Target, the FAD assembly factor SdhE from Alphaproteobacteria: MQDVEIYKKKLMFRAWHRGMKELDLLMGTFAQDELAGLEGDELAQFERLIDSEDNDLLNYFNGKQAVPSALAGTVFERIKAQVFTPDKYGKNL

Starting binder, a nanobody (VHH) of 114 residues: DVQLQESGGGLVQAGGSLRLSCAASGSISSFILMGWWRQAPGKEREFVARIDSYGNTELADSVKGRFTISIDSAENTLALQMNRLKPEDTAVYYCFAVDSRGYWGQGTQVTVSS

The predicted pose of the binder on its target:
Amino acid sequence: MQDVEIYKKKLMFRAWHRGMKELDLLMGTFAQDELAGLEGDELAQFERLIDSEDNDLLNYFNGKQAVPSALAGTVFERIKAQVFTPDKYGKNL
Amino acid sequence: DVQLQESGGGLVQAGGSLRLSCAASGSISSFILMGWWRQAPGKEREFVARIDSYGNTELADSVKGRFTISIDSAENTLALQMNRLKPEDTAVYYCFAVDSRGYWGQGTQVTVSS
Repeated sequence: MQDVEIYKKKLMFRAWHRGMKELDLLMGTFAQDELAGLEGDELAQFERLIDSEDNDLLNYFNGKQAVPSALAGTVFERIKAQVFTPDKYGKNL
Repeated sequence: DVQLQESGGGLVQAGGSLRLSCAASGSISSFILMGWWRQAPGKEREFVARIDSYGNTELADSVKGRFTISIDSAENTLALQMNRLKPEDTAVYYCFAVDSRGYWGQGTQVTVSS
């Protein structure tokens, strides 16, 4: 549907333009690989993460701060898994 | 569907230069951004550089000062100028682009010999 594609394009833009290099890569890489396939609850989970404050979000992903229940879920865990790659933020696709 | 095709890879001596190009089947002005990732054997993909539709660029720290990313509007191509190449730059270089979804090229091999 055209409306959902426009919405996802806006989310893609926001994922890559957060202003923190590490967070841009973390969120942007996930969006590049996964956003097209997100629907329903997972899409809502991703938007809530995109809406979050940058410093807080980074601390949730690196484990320095506990993730709030409102942001927890399968999407959060999938993005977080990228953080534990020791050499770089890569994807298998 | 969008297709991306890299070119310009090859074998080069350390200290040398290469220029990679990425051609898109549609207008590159339609993307939010484009860029390059690379992958060496047995390693995960590593971010190299990106450029957005406003011309803002970001490069990985490991290539800053040596690599330059640009768009050639006349040729409808993305370019990566790679100078002062090192053996650790050896990898398959992948062009990528994003709009509401992501696109990847097939990759081009860059080999830097000592």

The site on SdhE was largely helical. It included a nonpolar patch of Met12, Phe13 and Trp16, with Lys9 and the loop residue His17 nearby, and a more polar stretch containing Lys21, Asp24, Gln32 and Asp33. The nanobody met it with all three CDR loops and part of its framework. Numbering is sequential along each chain and follows no antibody scheme.

All structures, and all verdicts on whether binding rose, fell or held, came from computation rather than measurement. Each round mutated the best binder so far, called the parent, and was compared with it.

## Round 1: Positions 50 and 98

Arg50 to His in CDR2 was paired with Val98 to Thr in CDR3. Arg50 had lain against target Trp16, hydrogen-bonded to its backbone and formed a salt bridge with target Asp24. Val98 had touched target Met12 and Gln32. The variant ranked far lower, with no reliable binding geometry. Histidine is short and mostly neutral, and threonine brings a hydroxyl to a nonpolar contact, so either could have been responsible.

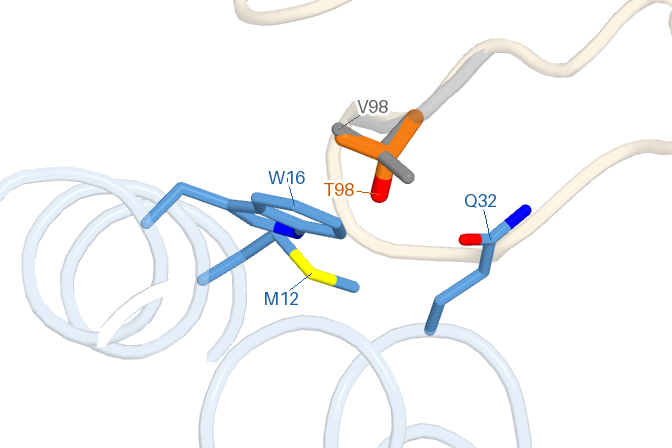
Val98 to Thr, overlaid on the parent's pose near target Met12, Trp16 and Gln32, with the old side chain gray, the new one orange and target residues blue. These views use one predicted model apiece and draw its polar contacts as dashes; a bond that most other predictions lack is treated as absent in the text.

## Round 2: Positions 32 and 100

The mutations were Ile32 to Asn in CDR1 and Ser100 to Thr in CDR3. Ile32 had rested on target Lys9, Met12 and Phe13, while Ser100 had hydrogen-bonded to target Glu5 and touched Lys8 and Lys9. The pair was predicted to impair binding severely, and the complex could not be modelled with confidence. An amide may have suited the nonpolar patch poorly, or threonine's methyl may have crowded the helix.

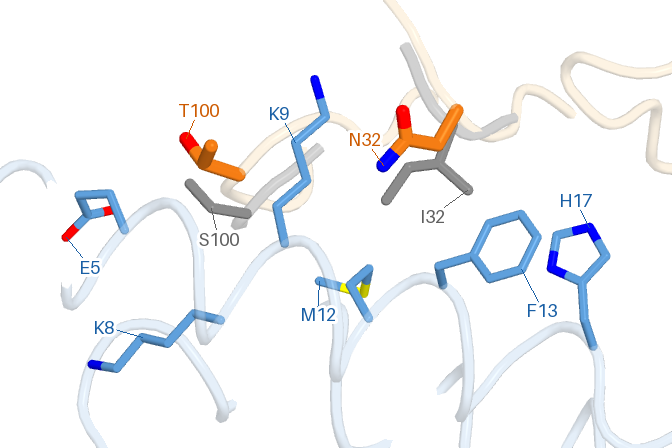
Ser100 to Thr and Ile32 to Asn, overlaid on the parent's pose with target Glu5, Lys8, Lys9, Met12, Phe13 and His17.

## Round 3: Positions 52 and 98

Asp52 to Asn altered the CDR2 residue that hydrogen-bonded to target His17, and Val98 to Ile enlarged the contact with target Met12 and Gln32. This design ranked far below the parent and had no dependable pose. Both changes are conservative, but the lost charge or the added carbon may have disturbed a close fit.

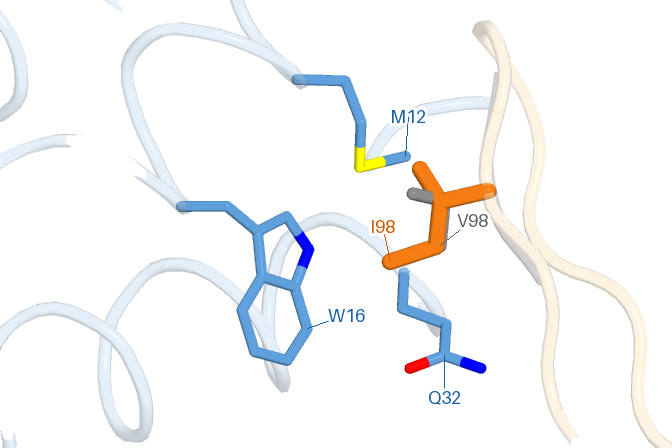
Val98 to Ile, overlaid on the parent's pose near target Met12, Trp16 and Gln32.

## Round 4: Positions 59 and 100

Leu59 to Phe in CDR2 came with Ser100 to Pro. Leu59 had made a backbone hydrogen bond to target Lys21, and Ser100 had sat against target Glu5, Lys8 and Lys9. A large impairment of binding was predicted, and the binder's placement became uncertain. Proline removes the hydroxyl and constrains the loop, although the bulkier ring at 59 could also have contributed.

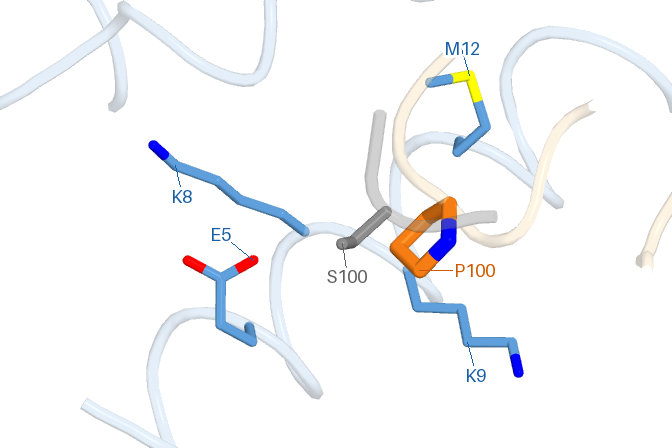
Ser100 to Pro, overlaid on the parent's pose near target Glu5, Lys8, Lys9 and Met12.

## Round 5: Positions 33 and 52

Leu33 to Pro changed a CDR1 residue lying against target Trp16, and Asp52 to Lys changed the partner of target His17. The variant ranked much lower, without a trustworthy model of the complex. Proline may have distorted CDR1, while lysine could not accept a hydrogen bond as aspartate can.

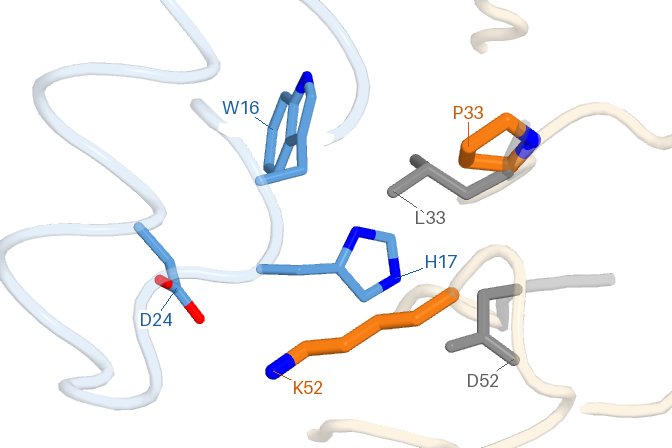
Leu33 to Pro and Asp52 to Lys, overlaid on the parent's pose near target Trp16, His17 and Asp24.

## Round 6: Position 103

Tyr103 to Val was made alone, at a CDR3 residue that had only grazed target Gln32. It was predicted to impair binding greatly, leaving no well-defined pose. So faint a contact did not explain the loss; the aromatic ring may have supported the loop's own shape.

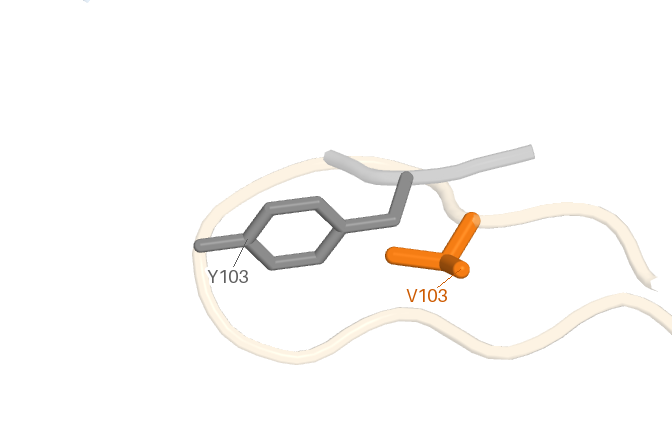
Tyr103 to Val, with no target residue near enough to be drawn.

## Round 7: Positions 30 and 52

Ser30 to Lys in CDR1 accompanied Asp52 to Lys. Ser30 had formed a backbone hydrogen bond with target Lys9, and Asp52 had bonded to target His17. The combination ranked far lower and could not be placed reliably. Added positive charge near Lys9 and the loss of the carboxylate by His17 were both plausible causes.

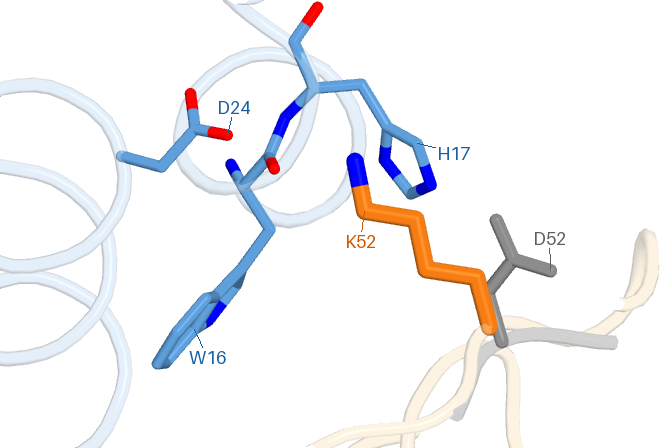
Asp52 to Lys, overlaid on the parent's pose near target Trp16, His17 and Asp24.

## Round 8: Positions 32 and 101

Ile32 to Val was combined with Arg101 to Gln in CDR3. Ile32 had covered target Lys9, Met12 and Phe13, whereas Arg101 had merely brushed target Met12, Gln32 and Ala36. The pair was predicted to improve binding and became the new parent.

Both new residues kept their predecessors' contacts, and framework Glu44 gained one with target Val83. Valine may have fitted the patch more snugly, or removing a positive charge may have helped near a lysine-rich helix. Neither mutation could be credited alone.

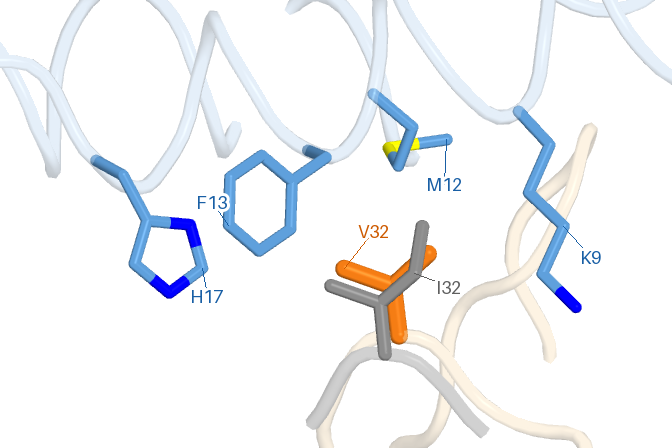
Ile32 to Val beside target Lys9, Met12, Phe13 and His17.

## Round 9: Position 58

Glu58 to Arg reversed the charge of a CDR2 residue that formed a salt bridge with target Lys21. The mutant ranked far lower, and no convincing complex emerged. Attraction to the lysine had presumably turned into repulsion.

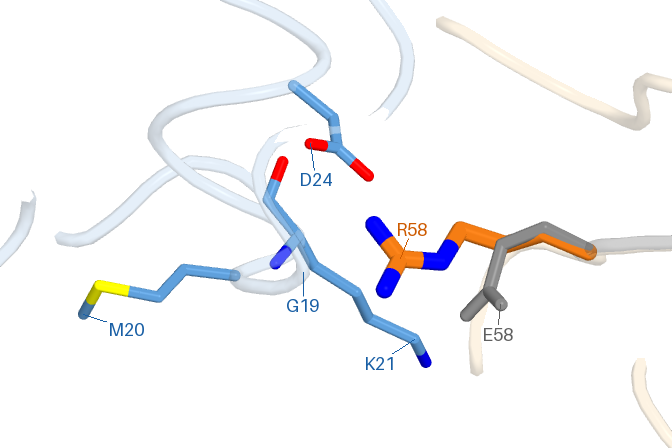
Glu58 to Arg, overlaid on the parent's pose near target Gly19, Met20, Lys21 and Asp24.

## Round 10: Positions 52 and 103

This round joined Asp52 to Leu, at the hydrogen bond to target His17, with Tyr103 to Phe, at the marginal contact with target Gln32. Predicted binding was severely impaired, and the pose was unresolved. Leucine's side chain cannot hydrogen-bond, which offered one explanation, but the missing tyrosine hydroxyl could not be excluded.

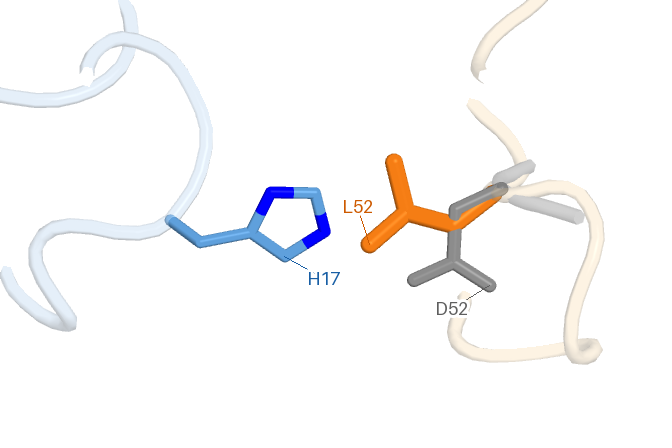
Asp52 to Leu, overlaid on the parent's pose near target His17.

## Round 11: Positions 33 and 102

Leu33 to Phe was tested with Gly102 to Ile in CDR3. Leu33 had leaned on target Trp16, and Gly102 had shared a backbone-to-backbone hydrogen bond with target Gln32. The design ranked far beneath the parent, with no credible docked arrangement. Both mutations added bulk at close contacts, and either may have exceeded the available room.

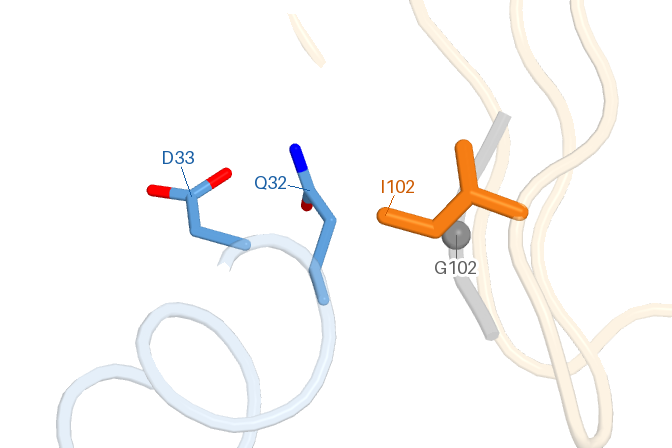
Gly102 to Ile beside target Gln32 and Asp33.

## Round 12: Positions 58 and 102

Glu58 to Tyr and Gly102 to Ser were made together, at the salt bridge to target Lys21 and the backbone bond to target Gln32. The variant ranked about level with the parent, which was retained.

Tyr58 lay against Lys21 without a salt bridge, while Ser102 hydrogen-bonded to the backbone of Gln32 and also nestled against that residue. Binder Phe47 gained contact with target Trp16 as binder Phe96 lost it, and Glu44 left target Val83. The mutations could each have been neutral or could have offset one another.

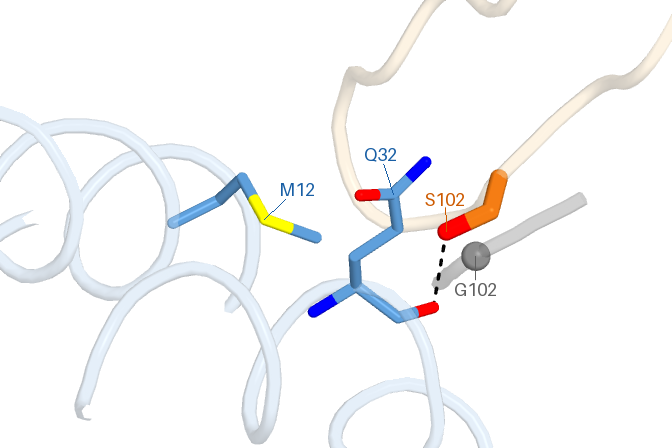
Gly102 to Ser beside target Met12 and Gln32.

## Round 13: Position 32

Val32 to Leu changed the side chain resting on target Lys9, Met12 and Phe13. It was predicted to impair binding sharply, and the model settled on no reliable pose. Since isoleucine, which is the same size, had been accommodated, shape was the likelier problem. Valine and isoleucine branch at the beta carbon, whereas leucine branches farther out.

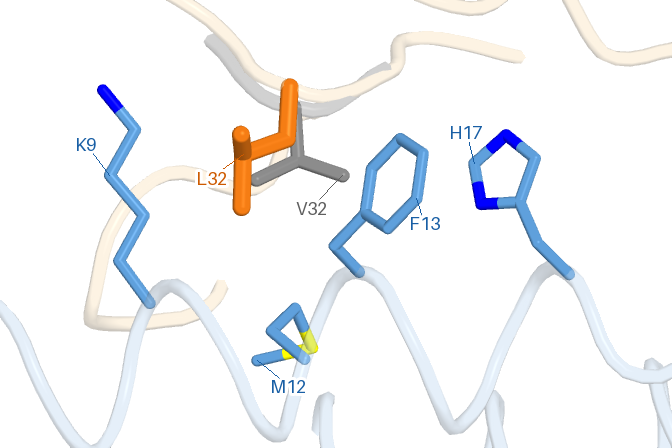
Val32 to Leu, overlaid on the parent's pose near target Lys9, Met12, Phe13 and His17.

## Round 14: Position 101

Gln101 to Asn shortened a residue in slight contact with target Met12, Gln32 and Ala36. The mutant ranked far lower, its position on the target uncertain. The contacts gave little explanation. Arginine and glutamine had both been tolerated, so an amide closer to the backbone may have altered the conformation of CDR3.

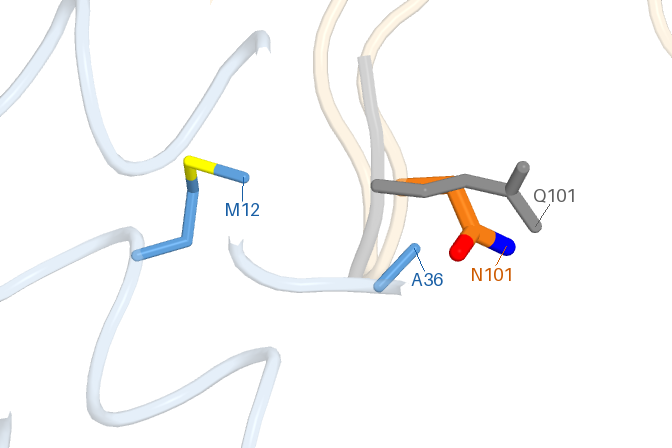
Gln101 to Asn, overlaid on the parent's pose near target Met12 and Ala36.

## Round 15: Position 102

Gly102 to Ser was now made alone, at the backbone hydrogen bond with target Gln32. It was predicted to improve binding greatly and was carried forward in the new parent.

Ser102 bonded to the backbone of Gln32 and added close contact with that residue. Binder Gln101 settled against target Ala36, although Phe96 lost contact with target Trp16. A small side chain probably filled spare room and steadied a loop that glycine had left flexible. The comparison also suggested that Tyr58 had cancelled this benefit in round 12.

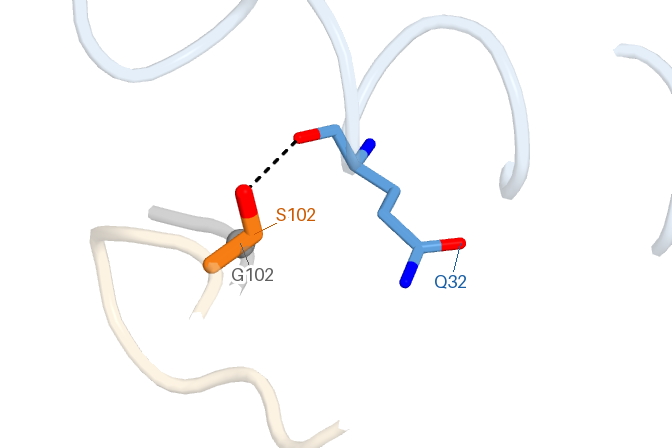
Gly102 to Ser beside target Gln32.

## Round 16: Position 96

Phe96 to Leu replaced a CDR3 ring that lay against target Gln32. The variant ranked much lower.

Leu96 scarcely reached Gln32, and the binder shifted. Framework Trp37 exchanged its hydrogen bond to Gln32 for simple contact and moved from target Phe84 to Lys88. Binder Phe47 gained a backbone hydrogen bond with Lys88, while Glu44 lost target Val83. The ring had probably helped hold the neighboring framework in register.

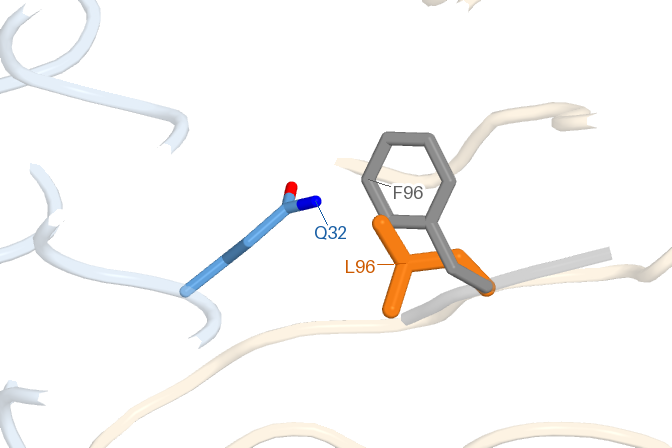
Phe96 to Leu beside target Gln32.

## Round 17: Position 50

Arg50 to Lys kept the positive charge at a residue that touched target Trp16, hydrogen-bonded to its backbone and paired with target Asp24. The mutation was predicted to impair binding.

Lys50 preserved the salt bridge and the contact with Trp16 but lost the backbone hydrogen bond. Arginine's broad guanidinium group could apparently serve both partners at once, which a single amino group did not.

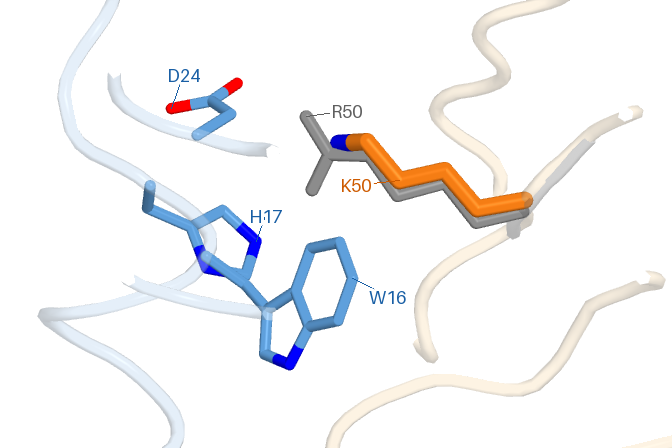
Arg50 to Lys beside target Trp16, His17 and Asp24.

## Round 18: Positions 30 and 50

Ser30 to Lys, at the backbone bond to target Lys9, was combined with Arg50 to Asp, at the contacts with target Trp16 and Asp24. The design ranked far lower and yielded no dependable complex. Each mutation put a charge near a like charge on the target, so repulsion was a likely cause, though their shares could not be separated.

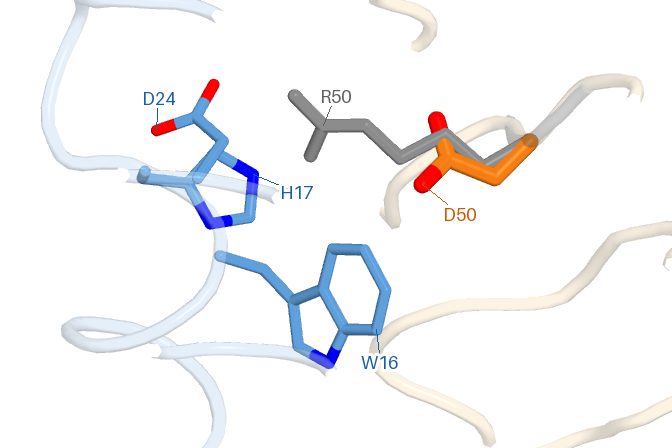
Arg50 to Asp, overlaid on the parent's pose near target Trp16, His17 and Asp24.

## The final design and what the site favored

The best design came from round 15 and carried Ile32 to Val, Arg101 to Gln and Gly102 to Ser. It ranked far higher than the starting nanobody, with a confidently predicted interface.

Final sequence: DVQLQESGGGLVQAGGSLRLSCAASGSISSFVLMGWWRQAPGKEREFVARIDSYGNTELADSVKGRFTISIDSAENTLALQMNRLKPEDTAVYYCFAVDSQSYWGQGTQVTVSS

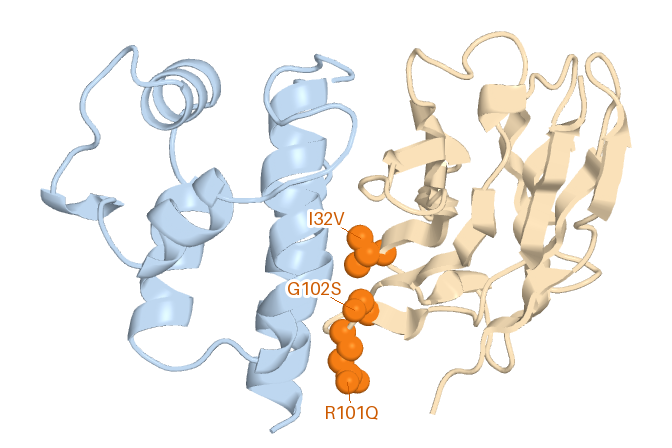
The final complex, with the target pale blue, the binder pale orange and the side chains that differ from the start shown as orange spheres.

The predictions favored a close fit around target Gln32. A small serine at binder position 102 gave the one gain traceable to a single mutation, and an aromatic ring at 96 outranked leucine. Binder Trp37, Val98 and Trp104 completed this cluster. On the target's Met12 and Phe13 patch, a beta-branched nonpolar residue was preferred at binder position 32.

Around target Trp16 and Asp24, the predictions favored arginine at 50, offering both charge and a hydrogen bond to the target's backbone. Near target Lys21, they favored glutamate at 58 over arginine and, less directly, over tyrosine. Ser30, Leu33, Asp52, Val98 and Ser100 in the binder appeared worth keeping, although they were only changed in pairs. Framework contacts with target Leu25, Asp33 and the loop from Val83 to Thr85 were not probed directly.

The changes to avoid, on these predictions, were like charges facing each other, leucine at 32, and probably proline or much added bulk at close loop contacts. Sparse contact did not make a position free to vary: CDR3 favored glutamine over asparagine at 101 and tyrosine over valine at 103.